The site on this cohesin domain-containing protein from Burkholderiales poses a problem of mixed chemistry. It is built mostly from loops, where greasy side chains lie among asparagines and other polar groups. A binder has to cover the greasy ones without stripping water from polar neighbours that it cannot give a hydrogen bond in return.

Target sequence: MPAAAPAPMPVAAPAAAVAAGGAASVAAAPRKLPLGVQGVAPAGVTVRVKGIELGGDATVLDVSISFANRITNSTMLALADTFLEDEGGARLHIKRPADNRDITIREGDTLDGQLVFLGSVAPTARKLRLVFNDGNEGDNIVAPGLVMELPLS

Starting minibinder, 76 residues: NHYTTTIYDFKKYPEETKREVLQAMKEAGVSEEDRRIFEKIFDTLVKNGVYNDYEFKLGNFTFKVHDGMIRVIEHN

Predicted structure:
């Protein structure tokens, strides 16, 4: 007579540490990526994105931006909505500095610095659209529209 | 050596200001291209509420924006 199959062992206690997915800073240390992306708006703006830092609460672009057109004393790169956007349409809006809310650049100057965007980029994102002055044309001398693609891979 | 200065309240009267300035530029011989550039600049200033601290030059005109006013300076 065949022996009955033994009963399975007791169930291990659920040690499903729910990944503390809501905990702040669950992601690894911020990832820094070099970039070499340049965009030009006909209004006389050149934007070079030299790098991106993918942080848990902010996304930071290292940029060099120049403006010249002989007509206006300045231009505003973030007068209208300005954001990073992933393939799924999620947007990180620019953090507006208190002393330069619209990211004003004076004629003949170069801005070397950082643009800060609020929030983190989804870990699955492979590219971002950097959108300056959403809805504006690139020849808008006051507030040029410009879209740049930033590869993350 | 002479300047003619006219000040318009473009915050209060944006369309009237645009028409009067375009006409003054036309009478001064400013090219159609520069008048179109003025129109695009002006429309952007109005649309986005840029009422301070802006300056531009087209032809023999200088435009200075301050406190909802546009000062139109014609260099003769």

All structures and binding outcomes here are computed predictions, not measurements.

The binder's second helix initially lies against target I71, L79 and V142, while its second strand makes backbone hydrogen bonds with target I71 and N73. Each mutant is made from the best design so far and compared with it.

## Mutant 1

Might the binder carrying T44P and E55R be expected to bind more poorly?

No, predicted binding is similar. In the second helix, P44 loses threonine's hydrogen bond to target N140 but rests against N140 and V142, and binder I41 gains contact with target T72 and I141. In the second strand, R55 keeps the bonds to target N73, which use the binder's backbone and so may tolerate the charge reversal. Neither edit is kept.

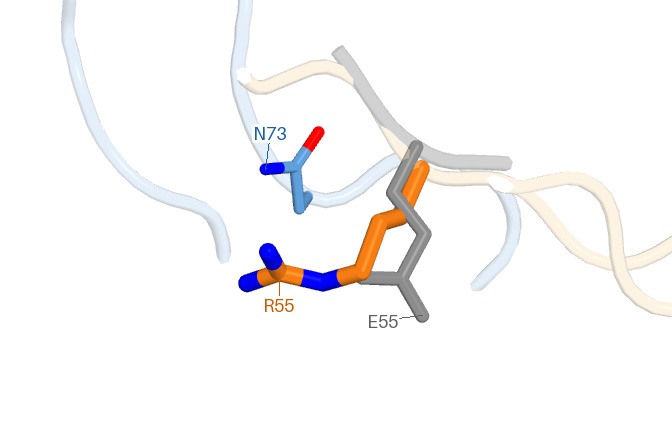
E55R beside target N73, with the old side chain gray, the new one orange and the target blue. Dashes in these pictures mark polar contacts in a single prediction; the text counts only contacts that most of the models share.

## Mutant 2

Would I41V and V50H make the binder hold the target any differently?

Yes, more weakly, by prediction. On the helix, V41 still meets target V142 and adds I141, but binder L45 loses V142. In the following loop, valine 50 touches target M76 and L79, whereas histidine reaches only M76. A polar ring may suit that greasy pair less well, though either edit could be responsible. The starting design stays.

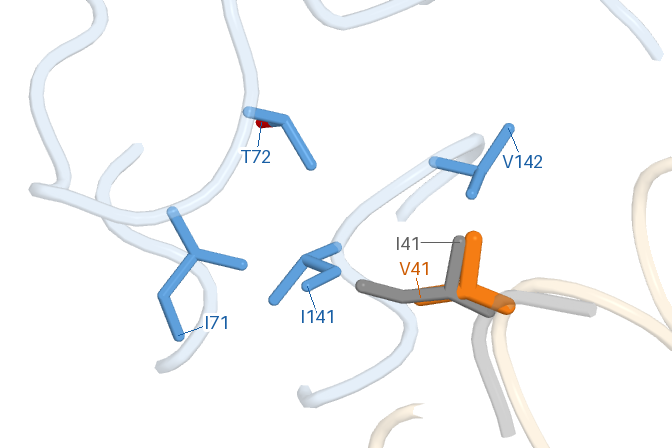
I41V with target I71, T72, I141 and V142.

## Mutant 3

What would you expect from L45M together with L58I?

Expect weaker binding. Beforehand, helix residue L45 sits against target V142 and strand residue L58 against target I71. The mutant cannot be placed reliably on the target, so there are no new contacts to explain the result. Both edits preserve hydrophobicity, which hints that shape matters at one position or both. Both are dropped.

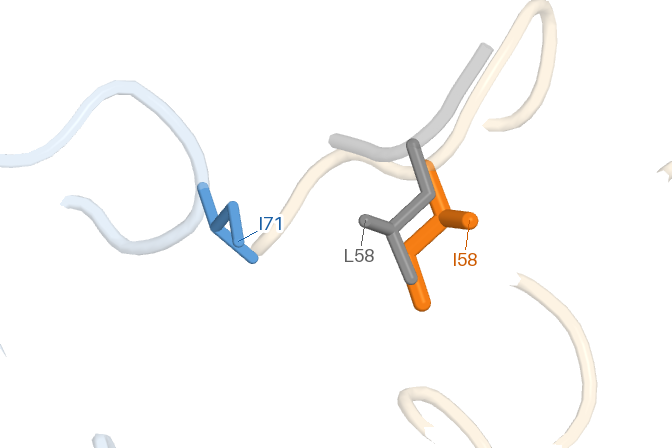
L58I beside target I71.

## Mutant 4

Do T44S and N48Y reduce how well the binder holds on?

No, the predicted hold becomes far firmer. Both sit in the second helix. S44 retains threonine's hydrogen bond to target N140 and its contact with V142. Where N48 touches only target L79, Y48 spreads across L79, A80 and A143 and hydrogen-bonds to N136, although binder V50 loses target M76.

Tyrosine offers a ring for the nonpolar patch and a hydroxyl for its polar edge. That makes it the likelier source of the gain, but the edits are not tested apart. Both are carried forward.

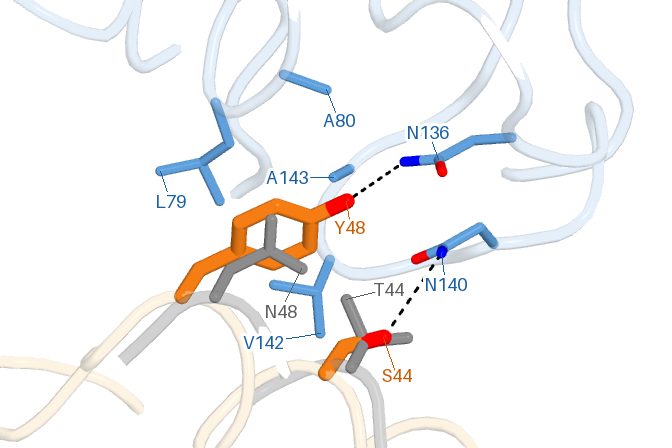
T44S and N48Y with target L79, A80, N136, N140, V142 and A143.

## Mutant 5

How would Y48F and Y54Q change the interaction?

They are predicted to weaken it. Lacking the hydroxyl, F48 keeps target L79 and A80 but loses N136 and A143. On the strand, Y54 lies against target T72, M76 and V142 and bonds to the S74 backbone, whereas Q54 only grazes S74 and M76. Binder E55 also loses its backbone bonds to target N73. Either tyrosine may matter, and a new salt bridge from binder D34 to target R70 apparently cannot compensate. Both tyrosines stay.

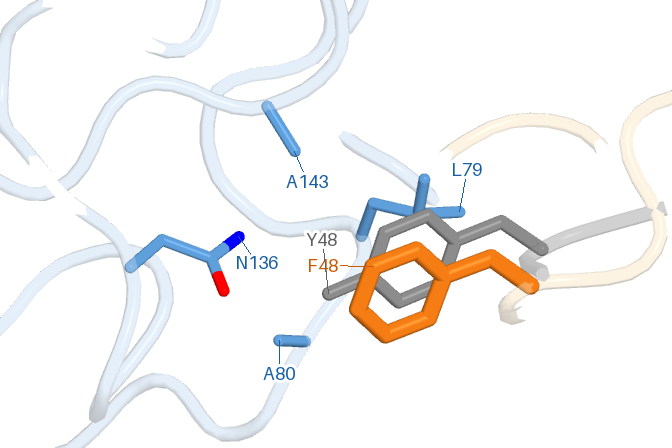
Y48F with target L79, A80, N136 and A143.

## Mutant 6

Is binding preserved, improved or reduced following S44D and F56D?

Greatly reduced, in the prediction, with no trustworthy bound arrangement. S44 normally meets target N140 and V142, and strand residue F56 covers target I71 and T72. Burying a carboxylate beside either greasy surface is probably costly, and F56D also removes a large ring. Neither edit is kept.

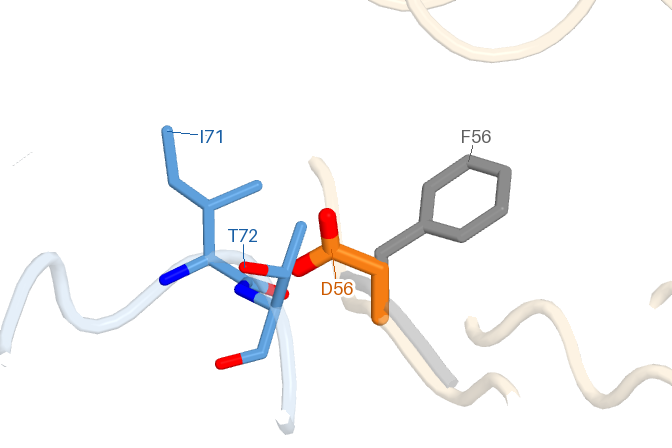
F56D laid onto the earlier design's pose, beside target I71 and T72.

## Mutant 7

Might the mutant with D53E and Y54T bind more poorly?

Yes, poorer binding is expected. Strand residue D53 forms a salt bridge with target R106. The longer E53 loses it despite having the same charge, and just brushes target N73 and S74. T54 gives up tyrosine's packing and hydrogen bond and scarcely reaches target N73, so it may simply be too short. The two effects cannot be separated here, and both edits are discarded.

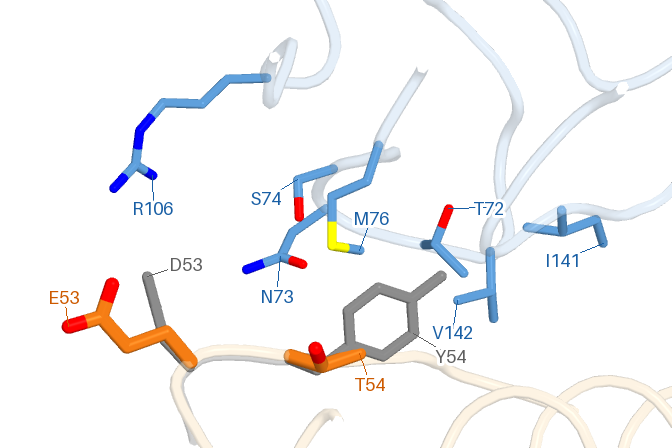
Y54T and D53E with target T72, N73, S74, M76, R106, I141 and V142.

## Mutant 8

Would R19E and K57R make any difference to binding?

Essentially none is predicted. Position 19, in the first helix, has no lasting target contact with either residue. Strand residue 57 keeps its backbone bond to target I71, which arginine can make as readily as lysine. The binder's K40 salt bridge to target D139 and S44 hydrogen bond to target N140 both disappear, suggesting that neither is essential. The best design so far is unchanged.

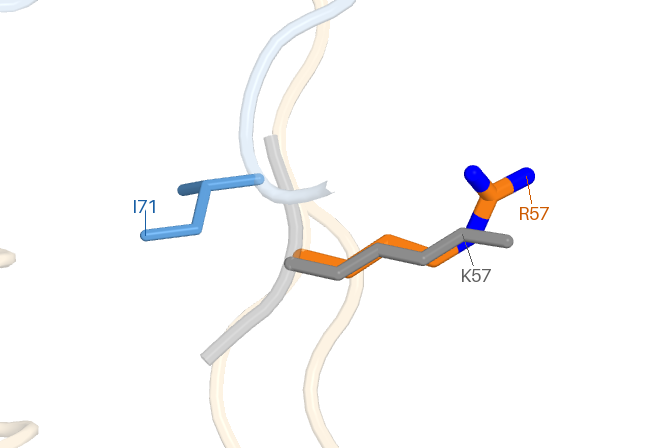
K57R beside target I71.

## Mutant 9

What would you expect if L45F and Y54A were applied?

Expect much weaker binding. F45 still meets target V142, as leucine does, but A54 makes only a glancing contact with target N73. Several polar links, including binder D53 to target R106, also vanish. Losing the ring that spans target T72, M76 and V142 is a plausible cause, although extra bulk at 45 may contribute. Neither edit survives.

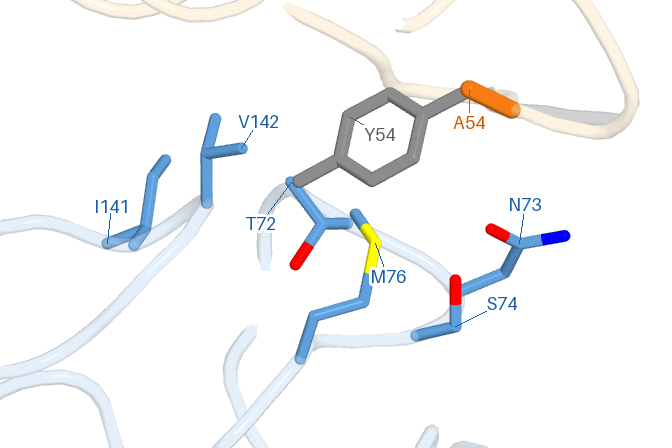
Y54A with target T72, N73, S74, M76, I141 and V142.

## Mutant 10

Do Y54H and L58W loosen the binder's hold?

Yes, the modelled hold is greatly reduced. H54 retains only target T72 of tyrosine's partners, so a smaller, more polar ring seems a poor substitute. W58 still touches target I71, but its size could disturb the fit. Binder I41 also loses target V142, and the salt bridges to target D139 and R106 break. Both edits are dropped.

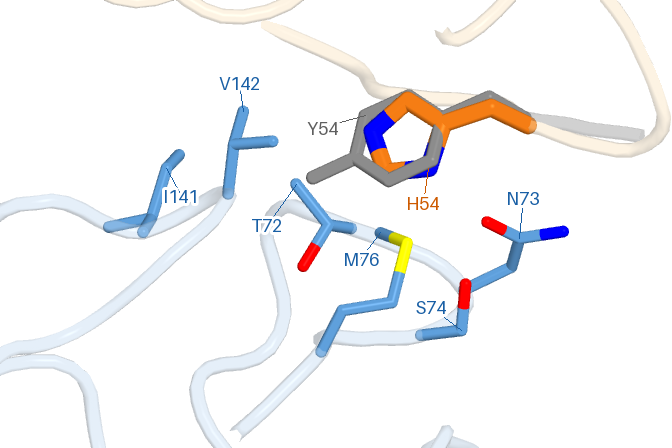
Y54H with target T72, N73, S74, M76, I141 and V142.

## Mutant 11

How would S44F and F56Y alter the interaction?

They would weaken it sharply, according to the prediction, which finds no dependable placement for the binder. Phenylalanine may crowd the space serine occupies beside target N140 and V142. Alternatively, the added hydroxyl at 56 may be unwelcome where the ring covers target I71 and T72. Both explanations are guesses from the earlier structure. S44 and F56 remain.

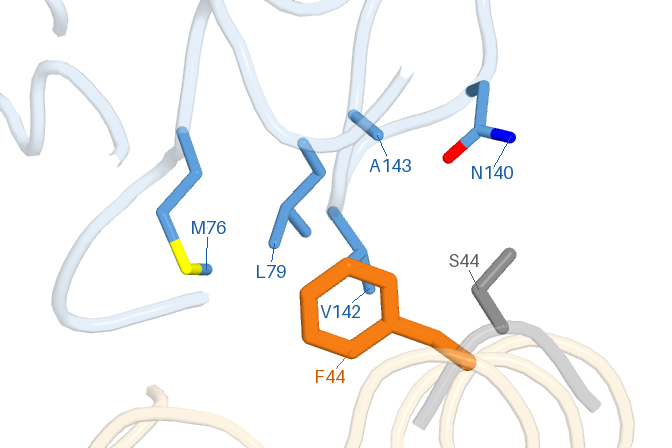
S44F laid onto the earlier design's pose, with target M76, L79, N140, V142 and A143.

## Mutant 12

Do E55Q and L58A leave binding preserved, improved or reduced?

Predicted binding is reduced. Q55 keeps all of glutamate's contacts with target N73. A58, however, no longer reaches target I71, and binder F56 loses I71 as well. Uncovering this hydrophobic side chain looks the likelier cause. Neither edit is retained.

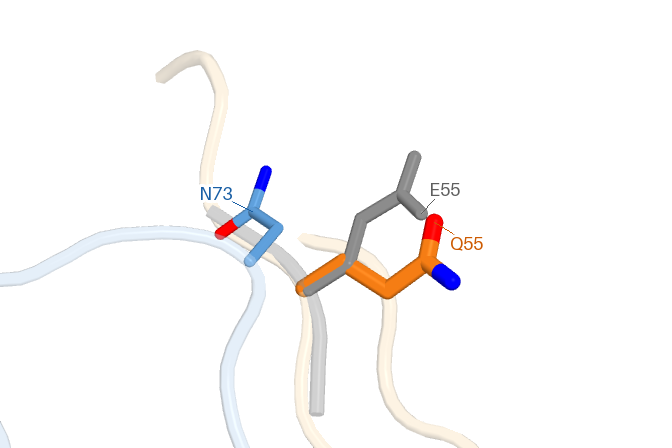
E55Q beside target N73.

## Mutant 13

Might E55M with K57R be expected to bind more poorly?

No, it is predicted to bind better. M55 trades the contacts with target N73 for a backbone hydrogen bond to T72, while R57 keeps the backbone bond to target I71. Binder Y54 loses its bond to target S74. Since K57R made little difference alongside R19E, the methionine or the combination may be responsible, though the contacts do not clearly explain the gain. Both edits are carried forward.

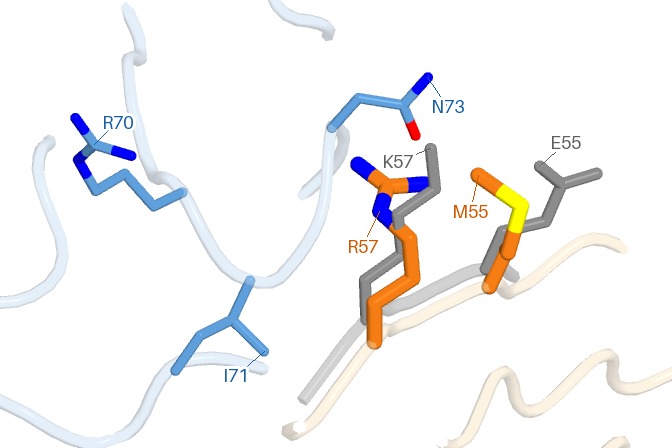
E55M and K57R with target R70, I71 and N73.

## Mutant 14

Would M55A and L58F leave the design binding any differently?

Yes, it is expected to bind more weakly. A55 exchanges the bond to target T72 for the earlier N73 contacts, binder Y54 regains target S74, and F58 still touches target I71. Extra hydrogen bonds thus need not mean a better design. Losing methionine or fitting a rigid ring at 58 could be the cost, but the contacts leave this open. M55 and L58 stay.

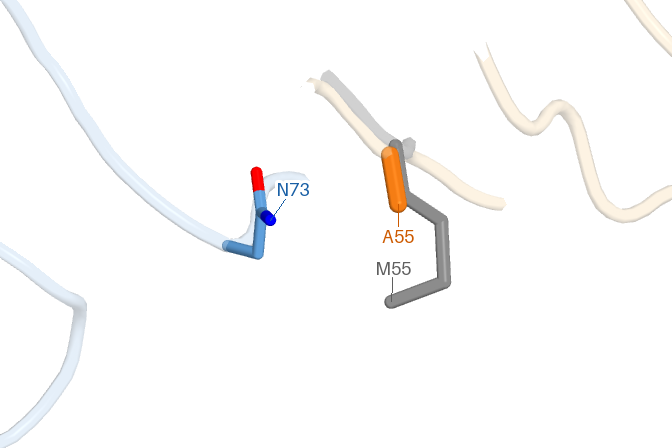
M55A beside target N73.

## Mutant 15

What would you expect from L45V and D53E?

Expect roughly unchanged binding. The shorter V45 now only skims target V142, and E53 loses the salt bridge to target R106. Both contacts therefore seem dispensable in this design, which points to Y54T as the likelier problem in mutant 7. With no clear gain, the edits are not kept.

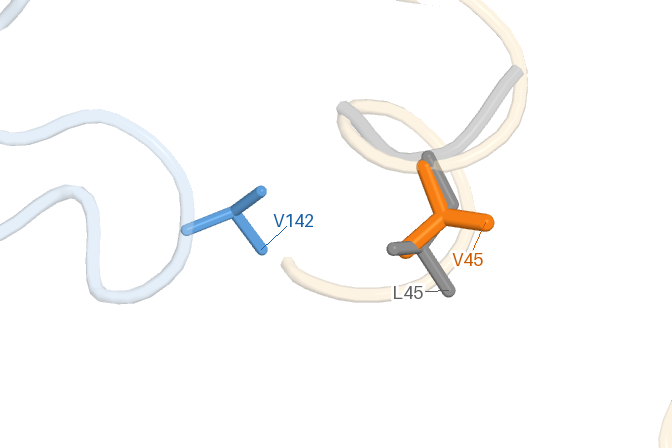
L45V beside target V142.

## Mutant 16

Do K26E and H75R reduce the binder's grip?

No, the computed grip becomes firmer. Binder position 26 lies in the first helix and 75 in the fourth strand, and neither has steady contact with the target before or after. The contacts do not explain this result; an effect on the binder's own fold or charge distribution is possible. Both edits are carried forward.

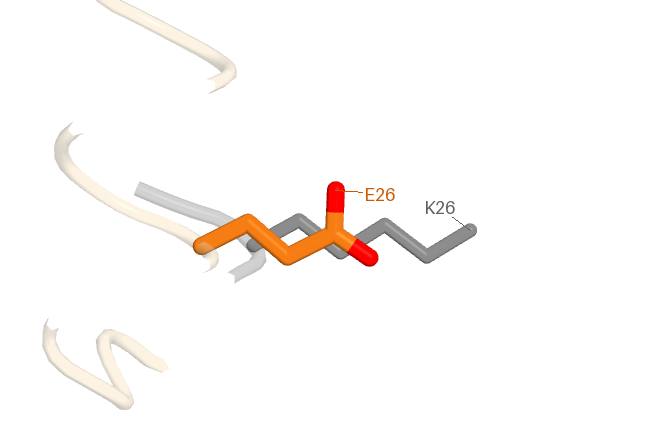
K26E, with no target residue close enough to be drawn.

## Mutant 17

How would R57Y and L58F change the interaction?

They are predicted to weaken it greatly. Y57 keeps the backbone bond to target I71, and F58 still lies against that residue. Elsewhere, binder I37 loses target I71, V50 loses target M76 and Y54 loses a hydrogen bond to target T72, while M55 gains backbone bonds to target N73. Adjacent new rings may shift how the binder sits. L58F also occurs in the weaker mutant 14, though never alone. Neither edit is kept.

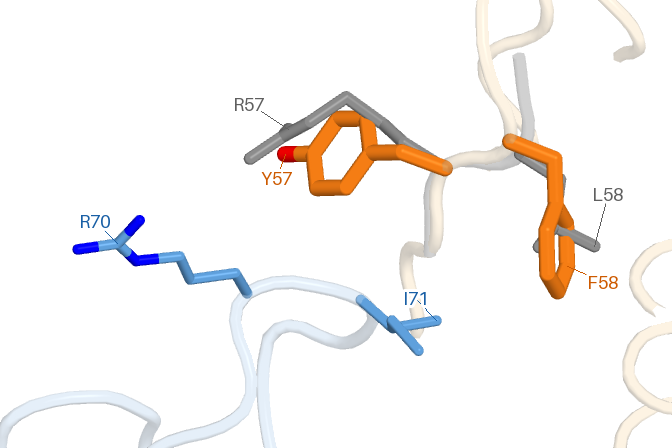
R57Y and L58F with target R70 and I71.

## What this target wants

The best design overall is mutant 16, which carries K26E, T44S, N48Y, E55M, K57R and H75R. It is predicted to bind far better than the start, and its interface is modelled with confidence.

Final sequence: NHYTTTIYDFKKYPEETKREVLQAMEEAGVSEEDRRIFEKIFDSLVKYGVYNDYMFRLGNFTFKVHDGMIRVIERN

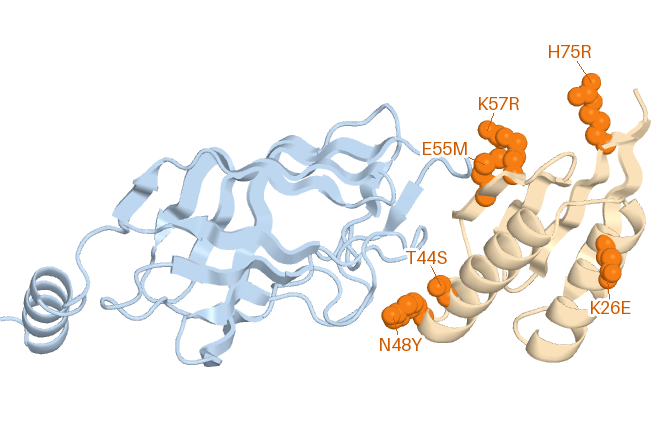
The whole final complex, with the target pale blue, the binder pale orange and side chains that differ from the start as orange spheres.

The predictions favor two binder tyrosines that combine packing with hydrogen bonding. Y48 covers target L79, A80 and A143 and bonds to N136. Y54 covers target T72, M76 and V142 and, in the final design, bonds to T72 and the S74 backbone.

Around them, the favored binder is hydrophobic: I37, F56 and L58 gather on target I71, V50 meets target M76 and L79, and L45 joins a small residue at 44 on target V142. Binder positions 55 and 57 bond through their backbones and accept some variety, with methionine and arginine the best pair tried. E26 and R75 are favored together for reasons the interface does not reveal, while the salt bridges to target D139 and R106 appear optional.

The predictions argue against smaller residues in place of Y54, against replacing L58 with anything smaller, bulkier or differently branched, and against acidic or enlarged side chains at 44 and 56. Because every mutant pairs two edits, these warnings are firmest at 54 and 58, where several different replacements all accompany weaker predicted binding.